# A nanobody on a helical face of epoxyqueuosine reductase

A tyrosine, offering both an aromatic ring and a hydrogen-bonding hydroxyl, stands out on the helical site studied here. The target was epoxyqueuosine reductase from Chloroflexota, possibly a single domain of it, and the binder was a nanobody. All structures and binding outcomes were computed, with no measurements behind them.

Target sequence: MKRAKRGGYLRNVAVALGNSGEPAAVRVLQGALESDPEPLVRGHSAWALGKLGTAESRRALDSALYKEKDPQVLAEIQSAFKIR

Starting nanobody: DVQLVESGGGLVQPGGSLRLSCAASGDISPFLIMGWYRQAPGKQRELVATIARYGLTKYADSVKGRFTISRDNAKNTVYLQMNSLRPEDTAVYYCNATGISPSGKQIDYWGQGTLVTVSS

Structure prediction before any mutation:
């Protein structure tokens, strides 16, 4: 009866992209952060962008602040600012 | 408890400059976006400029190219440099800070305002 939630699966993808260090990961994670319908996916994308720590990833986090309205995702973006 | 204190307003002639400051006190760690709004007599409060955590800015079209927002994180202070001032810039300017508290609640703080008068 149990099913894997899309959010949990996509969280694992965001973690893998954040750990990869690849420059293209920022574009993928930014797309997810800005547009994914699930708050869990957006929040983990913010975490992954924080881990990458590039100038582009920081701009992506700032940009998301102007669009995001979900308090839990905003808290994840706030926490991402602290990852170094 | 957080307070936002604006300063730097005053009377200036058209074409002049002013620099507004907004000093934040208290625990400012929850803040994500800070900015400036203004309200002229008889008008609604309108956005002037905002600055996000890593420095991404947004401006109202009416002030682009004349106003510059900046942030000094070490001093917990946001500045608005206003150049080429016009009579239509006359307003009370309010500092605003938004963010998320440690408990996960959205926060939205406002200063008391500082008056800018542009008149010949």
């Amino acid at each position: 009866m149990k099913r894997a939630k899309r959010g949990g699966y996509l969280r694992n993808v965001a973690v893998a992209l954040g750990n990869s260090g690849e420059p293209a990961a920022v574009r993928v994670l930014q797309g997810a952060l800005e547009s994914d319908p699930e708050p869990l996916v957006r929040g983990h994308s913010a975490w992954a962008l924080g881990k990458l720590g590039t100038a582009e990833s920081r701009r992506a986090l700032d940009s998301a602040l102007y669009k995001e309205k979900d308090p839990q995702v905003l808290a994840e973006i706030q926490s991402a600012f602290k990852i170094r | 408890d957080v307070q936002l204190v604006e300063s730097g307003g005053g009377l200036v002639q058209p074409g002049g400059s002013l620099r507004l400051s907004c000093a934040a006190s208290g625990d400012i760690s929850p803040f994500l976006i800070m900015g400036w709004y203004r309200q002229a007599p008889g008008k609604q409060r309108e956005l002037v400029a905002t600055i996000a955590r890593y420095g991404l800015t947004k401006y109202a079209d009416s002030v682009k190219g004349r106003f510059t927002i900046s942030r000094d994180n070490a001093k917990n202070t946001v500045y608005l440099q206003m150049n080429s001032l016009r009579p239509e810039d006359t307003a009370v300017y309010y500092c605003n800070a938004t963010g998320i508290s440690p408990s996960g609640k959205q926060i939205d703080y406002w200063g008391q305002g500082t008056l800018v008068t542009v008149s010949s």

Residues were numbered sequentially along each chain rather than by an antibody scheme. Initially, the nanobody's CDR2 loop lay against target Tyr66 and Asp62. CDR1 reached target Leu65, Gln78 and Phe81, and CDR3 rested on target Leu74 and Ala75. Each step made two changes to the template, the best nanobody so far, and was compared with it.

## CDR2 and its neighbouring loops

Step 1 introduced Gly55→Ile and Leu56→Met in CDR2, and predicted affinity decreased. Both original residues had hydrogen-bonded to target Asp62 through their backbones, and Leu56 had also contacted target Ser63 and Tyr66. The variant had no reliable pose. Glycine permits backbone angles that branched isoleucine resists, so the turn may have been strained. The starting nanobody remained the template.

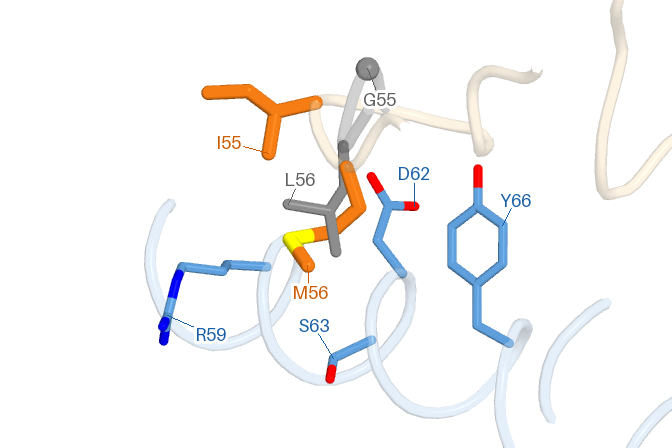
Gly55→Ile and Leu56→Met beside target Arg59, Asp62, Ser63 and Tyr66, with old side chains gray, new ones orange and target residues blue. Dashes in these pictures mark polar contacts in a single prediction; the description keeps to bonds found in a majority of the models.

Thr50→Tyr and Tyr54→His, also in CDR2, ranked far lower in step 2. Thr50 had packed against target Tyr66 and hydrogen-bonded to it, while Tyr54 had lain against target Arg58, Asp62 and Phe81. No dependable placement was found. A ring at 50 might have crowded Tyr66, and histidine offered a smaller, more polar surface at 54.

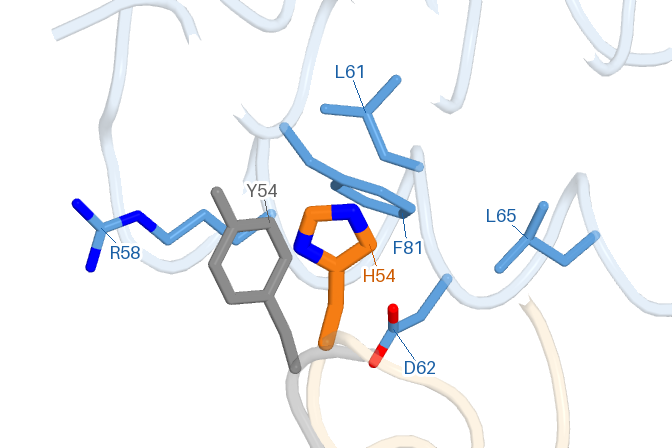
Tyr54→His, laid onto the template's pose, near target Arg58, Asp62 and Phe81.

In step 3, Leu32→Thr in CDR1 and Gly104→Met in CDR3 were predicted to weaken binding greatly. Leu32 had nestled among target Leu65, Leu74, Gln78 and Phe81, whereas Gly104 had only grazed target Pro71. The new complex could not be modelled confidently. Shorter, polar threonine plausibly filled the largely nonpolar patch poorly, although methionine's share was unknown.

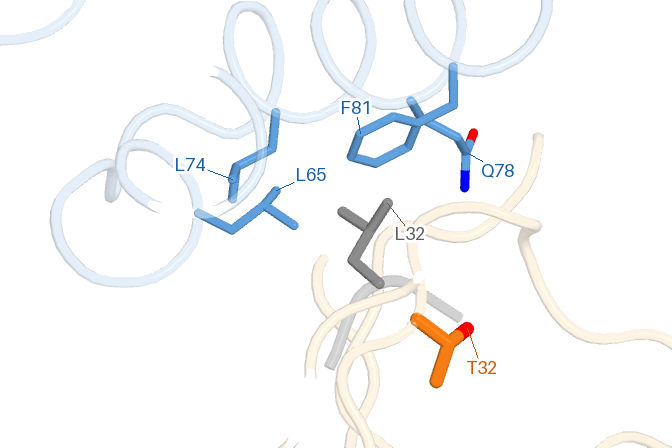
Leu32→Thr, overlaid on the template's pose, with target Leu65, Leu74, Gln78 and Phe81.

Step 4 combined Thr50→Trp with Gly55→His, and predicted affinity decreased sharply. These CDR2 residues had supplied hydrogen bonds to target Tyr66 and Asp62, respectively, and the variant found no settled pose. Rings had replaced two small residues, suggesting that one or both positions lacked room.

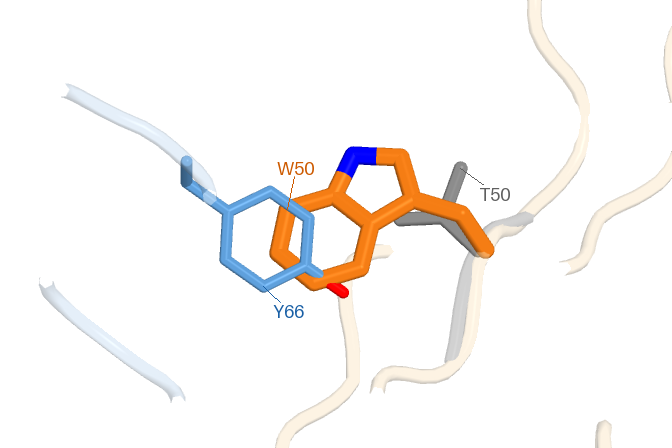
Thr50→Trp, superimposed on the template's pose, beside target Tyr66.

With Thr57→Asp and Lys58→Val at the end of CDR2, step 5 ranked lower. Binder Lys58 had leaned on target Tyr66, which Thr57 had just brushed. The nanobody now adopted a different pose, with Val58 against target Ser20 and Asp57 making no lasting contact. Valine may have been too short to cover the tyrosine ring, and the added negative charge may also have mattered.

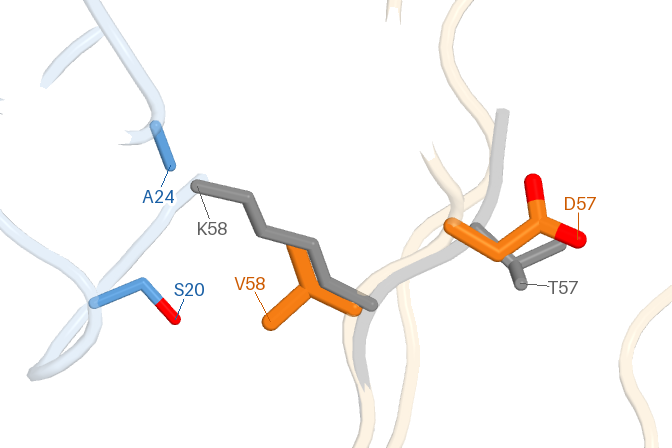
Thr57→Asp and Lys58→Val, with the old binder laid onto the new pose, near target Ser20 and Ala24.

## The surface around target Leu65 and Tyr66

Step 6 paired Leu32→Tyr with Lys58→Val and was predicted to weaken binding substantially. The changes affected both the CDR1 leucine in the target's nonpolar patch and the CDR2 lysine against target Tyr66. No trustworthy pose emerged. A rigid ring may have fitted the patch badly, but Val58 had already appeared in a lower-ranked variant.

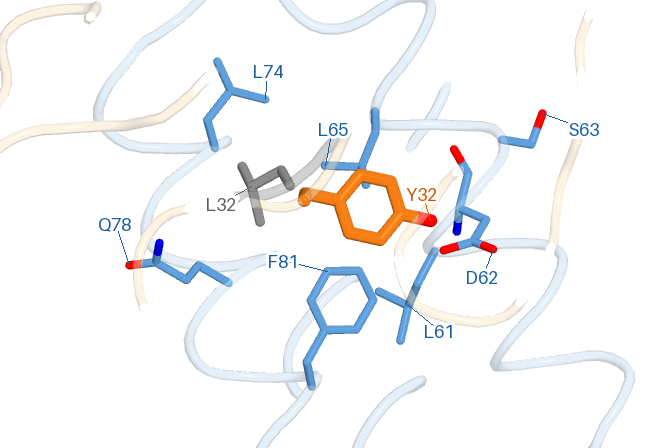
Leu32→Tyr, placed on the template's pose, among target residues including Leu65, Leu74, Gln78 and Phe81.

For Thr50→Val in CDR2 and Gln106→Met in CDR3, made in step 7, predicted affinity decreased steeply. Gln106 had made only a glancing contact with target Leu74, and the variant's placement was uncertain. Valine resembles threonine in shape but lacks its hydroxyl, so bulk could not explain every result at 50. The hydrogen bond to target Tyr66 probably mattered too.

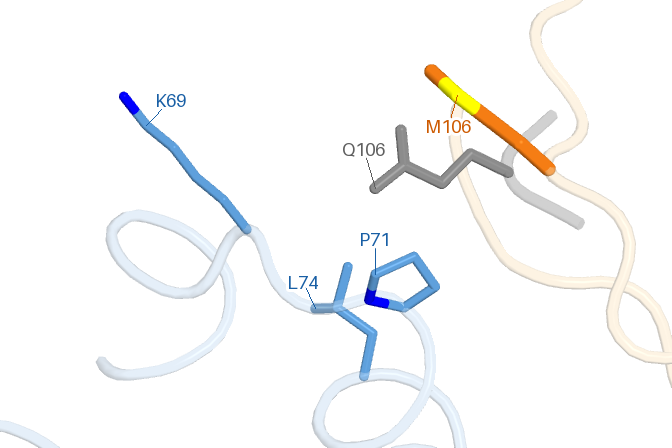
Gln106→Met, laid onto the template's pose, near target Lys69, Pro71 and Leu74.

Leu32→His and Thr50→Trp together ranked far lower in step 8. This put a polar ring where leucine had met target Leu65 and Phe81, and a bulky one where threonine had bonded to target Tyr66. With no reliable pose, and both positions implicated earlier, either change could have been responsible.

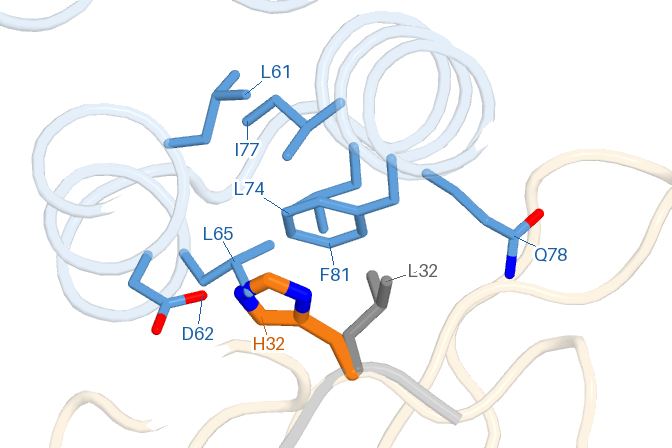
Leu32→His, overlaid on the template's pose, with target residues including Leu65, Leu74, Ile77 and Phe81.

Step 9 made Pro30→Lys and Ile33→Val in CDR1, and a large decrease in affinity was predicted. The Pro30 backbone had hydrogen-bonded to target Gln78, and Ile33 had bridged target Leu65 and Tyr66. The pose became uncertain. Valine may have left a gap, or lysine may have been repelled by nearby target Lys82. The template was still the starting nanobody.

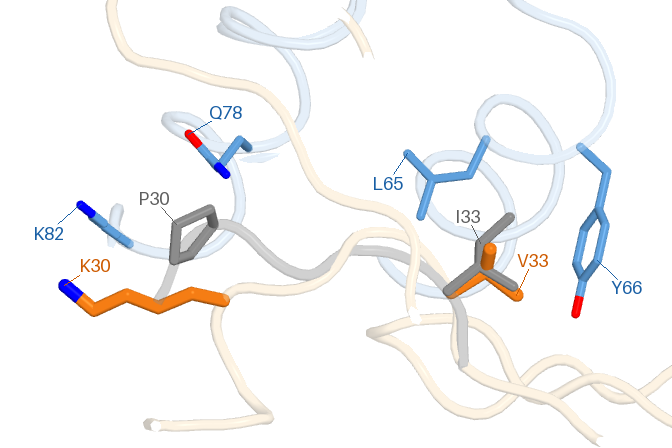
Pro30→Lys and Ile33→Val, superimposed on the template's pose, with target Leu65, Tyr66, Gln78 and Lys82.

## The CDR2 turn and the flanks of the site

In step 10, Tyr54→Phe in CDR2 and Gly104→Ile in CDR3 were predicted to strengthen binding. Phe54 kept the packing against target Arg58, Asp62 and Phe81 and the backbone bond to Asp62, but lost tyrosine's hydrogen bond to the Phe81 backbone. Where glycine had scarcely reached target Pro71, Ile104 lay against Pro71, Gln72 and Ala75. This extra buried surface was a plausible source of the gain, though it was not tested alone. The variant became the template.

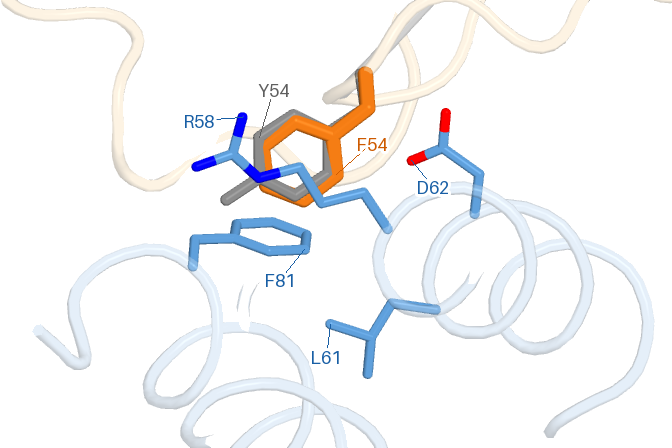
Tyr54→Phe beside target Arg58, Leu61, Asp62 and Phe81.

Step 11, carrying Leu32→Thr in CDR1 and Thr57→Phe in CDR2, ranked far lower. Leu32 had again occupied the target's nonpolar patch, while Thr57 had only skimmed target Tyr66. No convincing pose resulted. Thr32 had now fared badly with two different partners, strengthening the inference that the patch needed leucine's nonpolar reach.

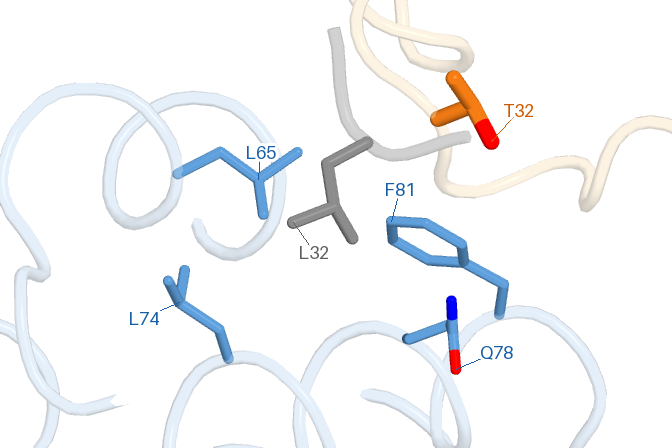
Leu32→Thr, placed on the template's pose, among target Leu65, Leu74, Gln78 and Phe81.

Phe54→Ile and Gly55→Phe were introduced in step 12, and predicted affinity decreased greatly. Both original CDR2 residues had made backbone bonds to target Asp62, with the Phe54 ring reaching target Arg58 and Phe81. The variant could not be placed with confidence. Loss of that flat ring, distortion of the glycine turn, or both may have been the cause.

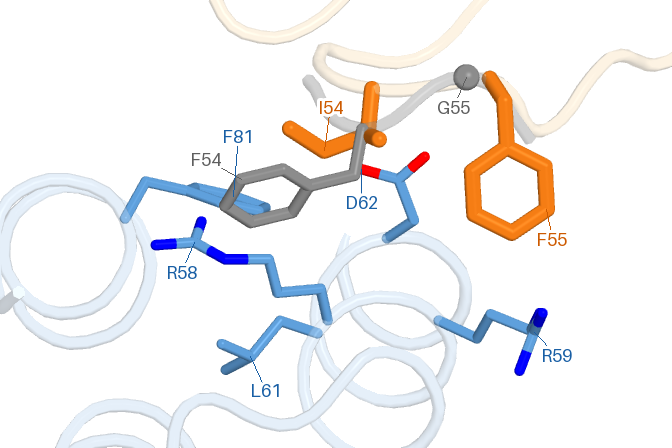
Phe54→Ile and Gly55→Phe near target Arg58, Arg59, Asp62 and Phe81.

Step 13 brought Pro30→Ile in CDR1 and Asp108→His in CDR3, and predicted affinity increased. Proline's backbone bond to target Gln78 gave way to isoleucine packing against target Gln78, Phe81 and Lys82. A nonpolar side chain could suit both the phenyl ring and the carbon stems of its polar neighbours. Neither residue at 108 held a steady target contact, so the contacts pointed to Ile30 without excluding an indirect effect of histidine. Both changes entered the template.

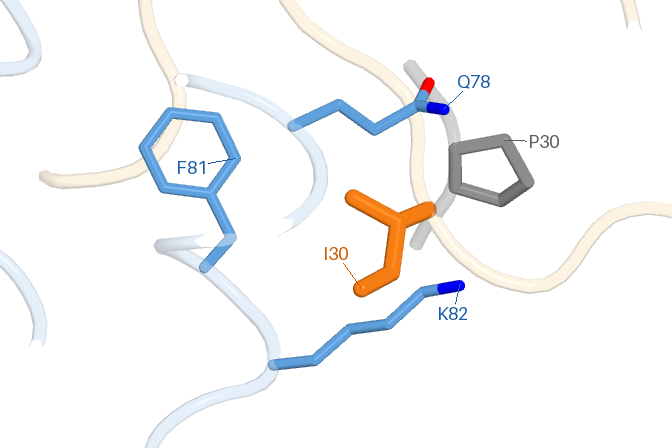
Pro30→Ile against target Gln78, Phe81 and Lys82.

## Contacts around target Asp62 and Phe81

With Phe54→Tyr in CDR2 and Thr98→Met in CDR3, step 14 left predicted affinity essentially unchanged. Tyr54 made the same contacts as phenylalanine with target Arg58, Asp62 and Phe81, without regaining the bond to the Phe81 backbone. Position 98 had no lasting target contact before or after. The hydroxyl at 54 thus seemed dispensable, indirectly favouring Ile104 as the explanation for step 10. The template was retained.

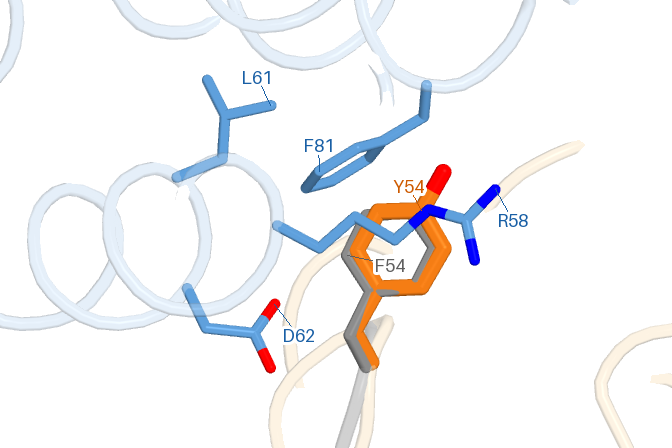
Phe54→Tyr with target Arg58, Leu61, Asp62 and Phe81.

Step 15 tested Phe31→Tyr in CDR1 and Leu56→Tyr in CDR2, and the variant ranked far lower. Position 31 went from no steady contact to grazing target Gln78. Tyr56 kept leucine's packing against target Asp62, Ser63 and Tyr66 and added Arg59, but of its backbone bonds to Asp62 and Tyr66, only the first survived. Binder Ile30 also lost target Gln78 and Lys82. The new side chains may have shifted the loops, costing more than the added contacts returned.

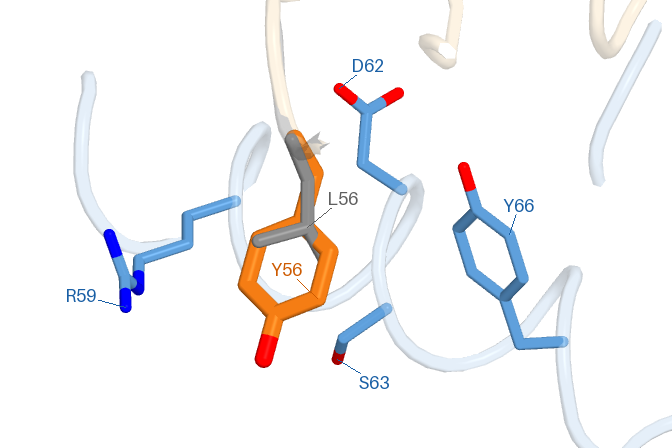
Leu56→Tyr beside target Arg59, Asp62, Ser63 and Tyr66.

Leu32→Tyr in CDR1 and Lys58→Phe in CDR2 were predicted to weaken binding in step 16. Phe58 rested on target Tyr66 as lysine had. Tyr32 still met target Leu65, Leu74 and Phe81 but lost Gln78. Elsewhere, binder Ile30 parted from target Gln78 and Lys82, and binder Ile104 from target Ala75. The larger ring at 32 may have propped the loops away from the helix, and neither change was kept.

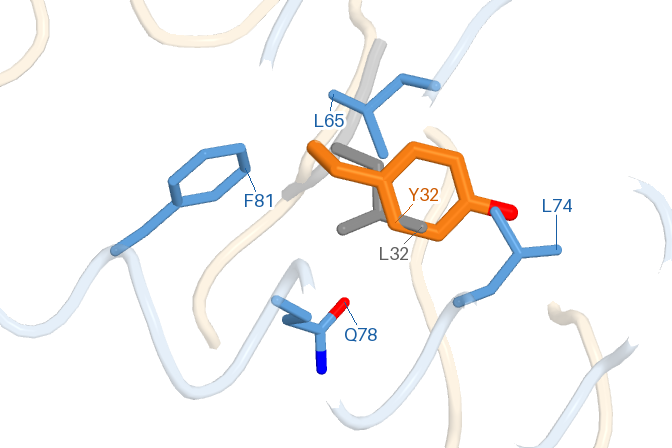
Leu32→Tyr among target Leu65, Leu74, Gln78 and Phe81.

## The complete interface

The best design was the step 13 nanobody, carrying Pro30→Ile, Tyr54→Phe, Gly104→Ile and Asp108→His. It ranked far higher than the start, and its modelled interface was moderately confident.

Final nanobody: DVQLVESGGGLVQPGGSLRLSCAASGDISIFLIMGWYRQAPGKQRELVATIARFGLTKYADSVKGRFTISRDNAKNTVYLQMNSLRPEDTAVYYCNATGISPSIKQIHYWGQGTLVTVSS

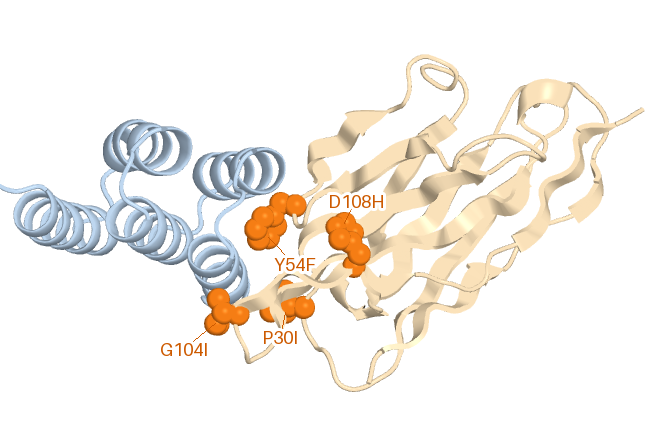
The final complex, with the target pale blue, the binder pale orange and side chains that differ from the start as orange spheres.

Because changes came in pairs, preferences at single positions remained inferences. The predictions favoured a preserved core: binder Leu32 in the patch formed by target Leu65, Leu74, Gln78 and Phe81, and small, hydroxyl-bearing Thr50 against target Tyr66, flanked by binder Ile33, Leu56 and Lys58. At target Asp62, they favoured backbone hydrogen bonds from binder residues 53 to 56, with phenylalanine or tyrosine at 54 and glycine at 55.

At the edges, the predictions favoured added nonpolar packing, from binder Ile30 against target Gln78, Phe81 and Lys82, and from binder Ile104 against target Pro71, Gln72 and Ala75, alongside the existing Ile100. They argued against polar or aromatic residues at 32, bulk or loss of the hydroxyl at 50, large side chains at 55, and additions that pulled neighbouring residues off the target.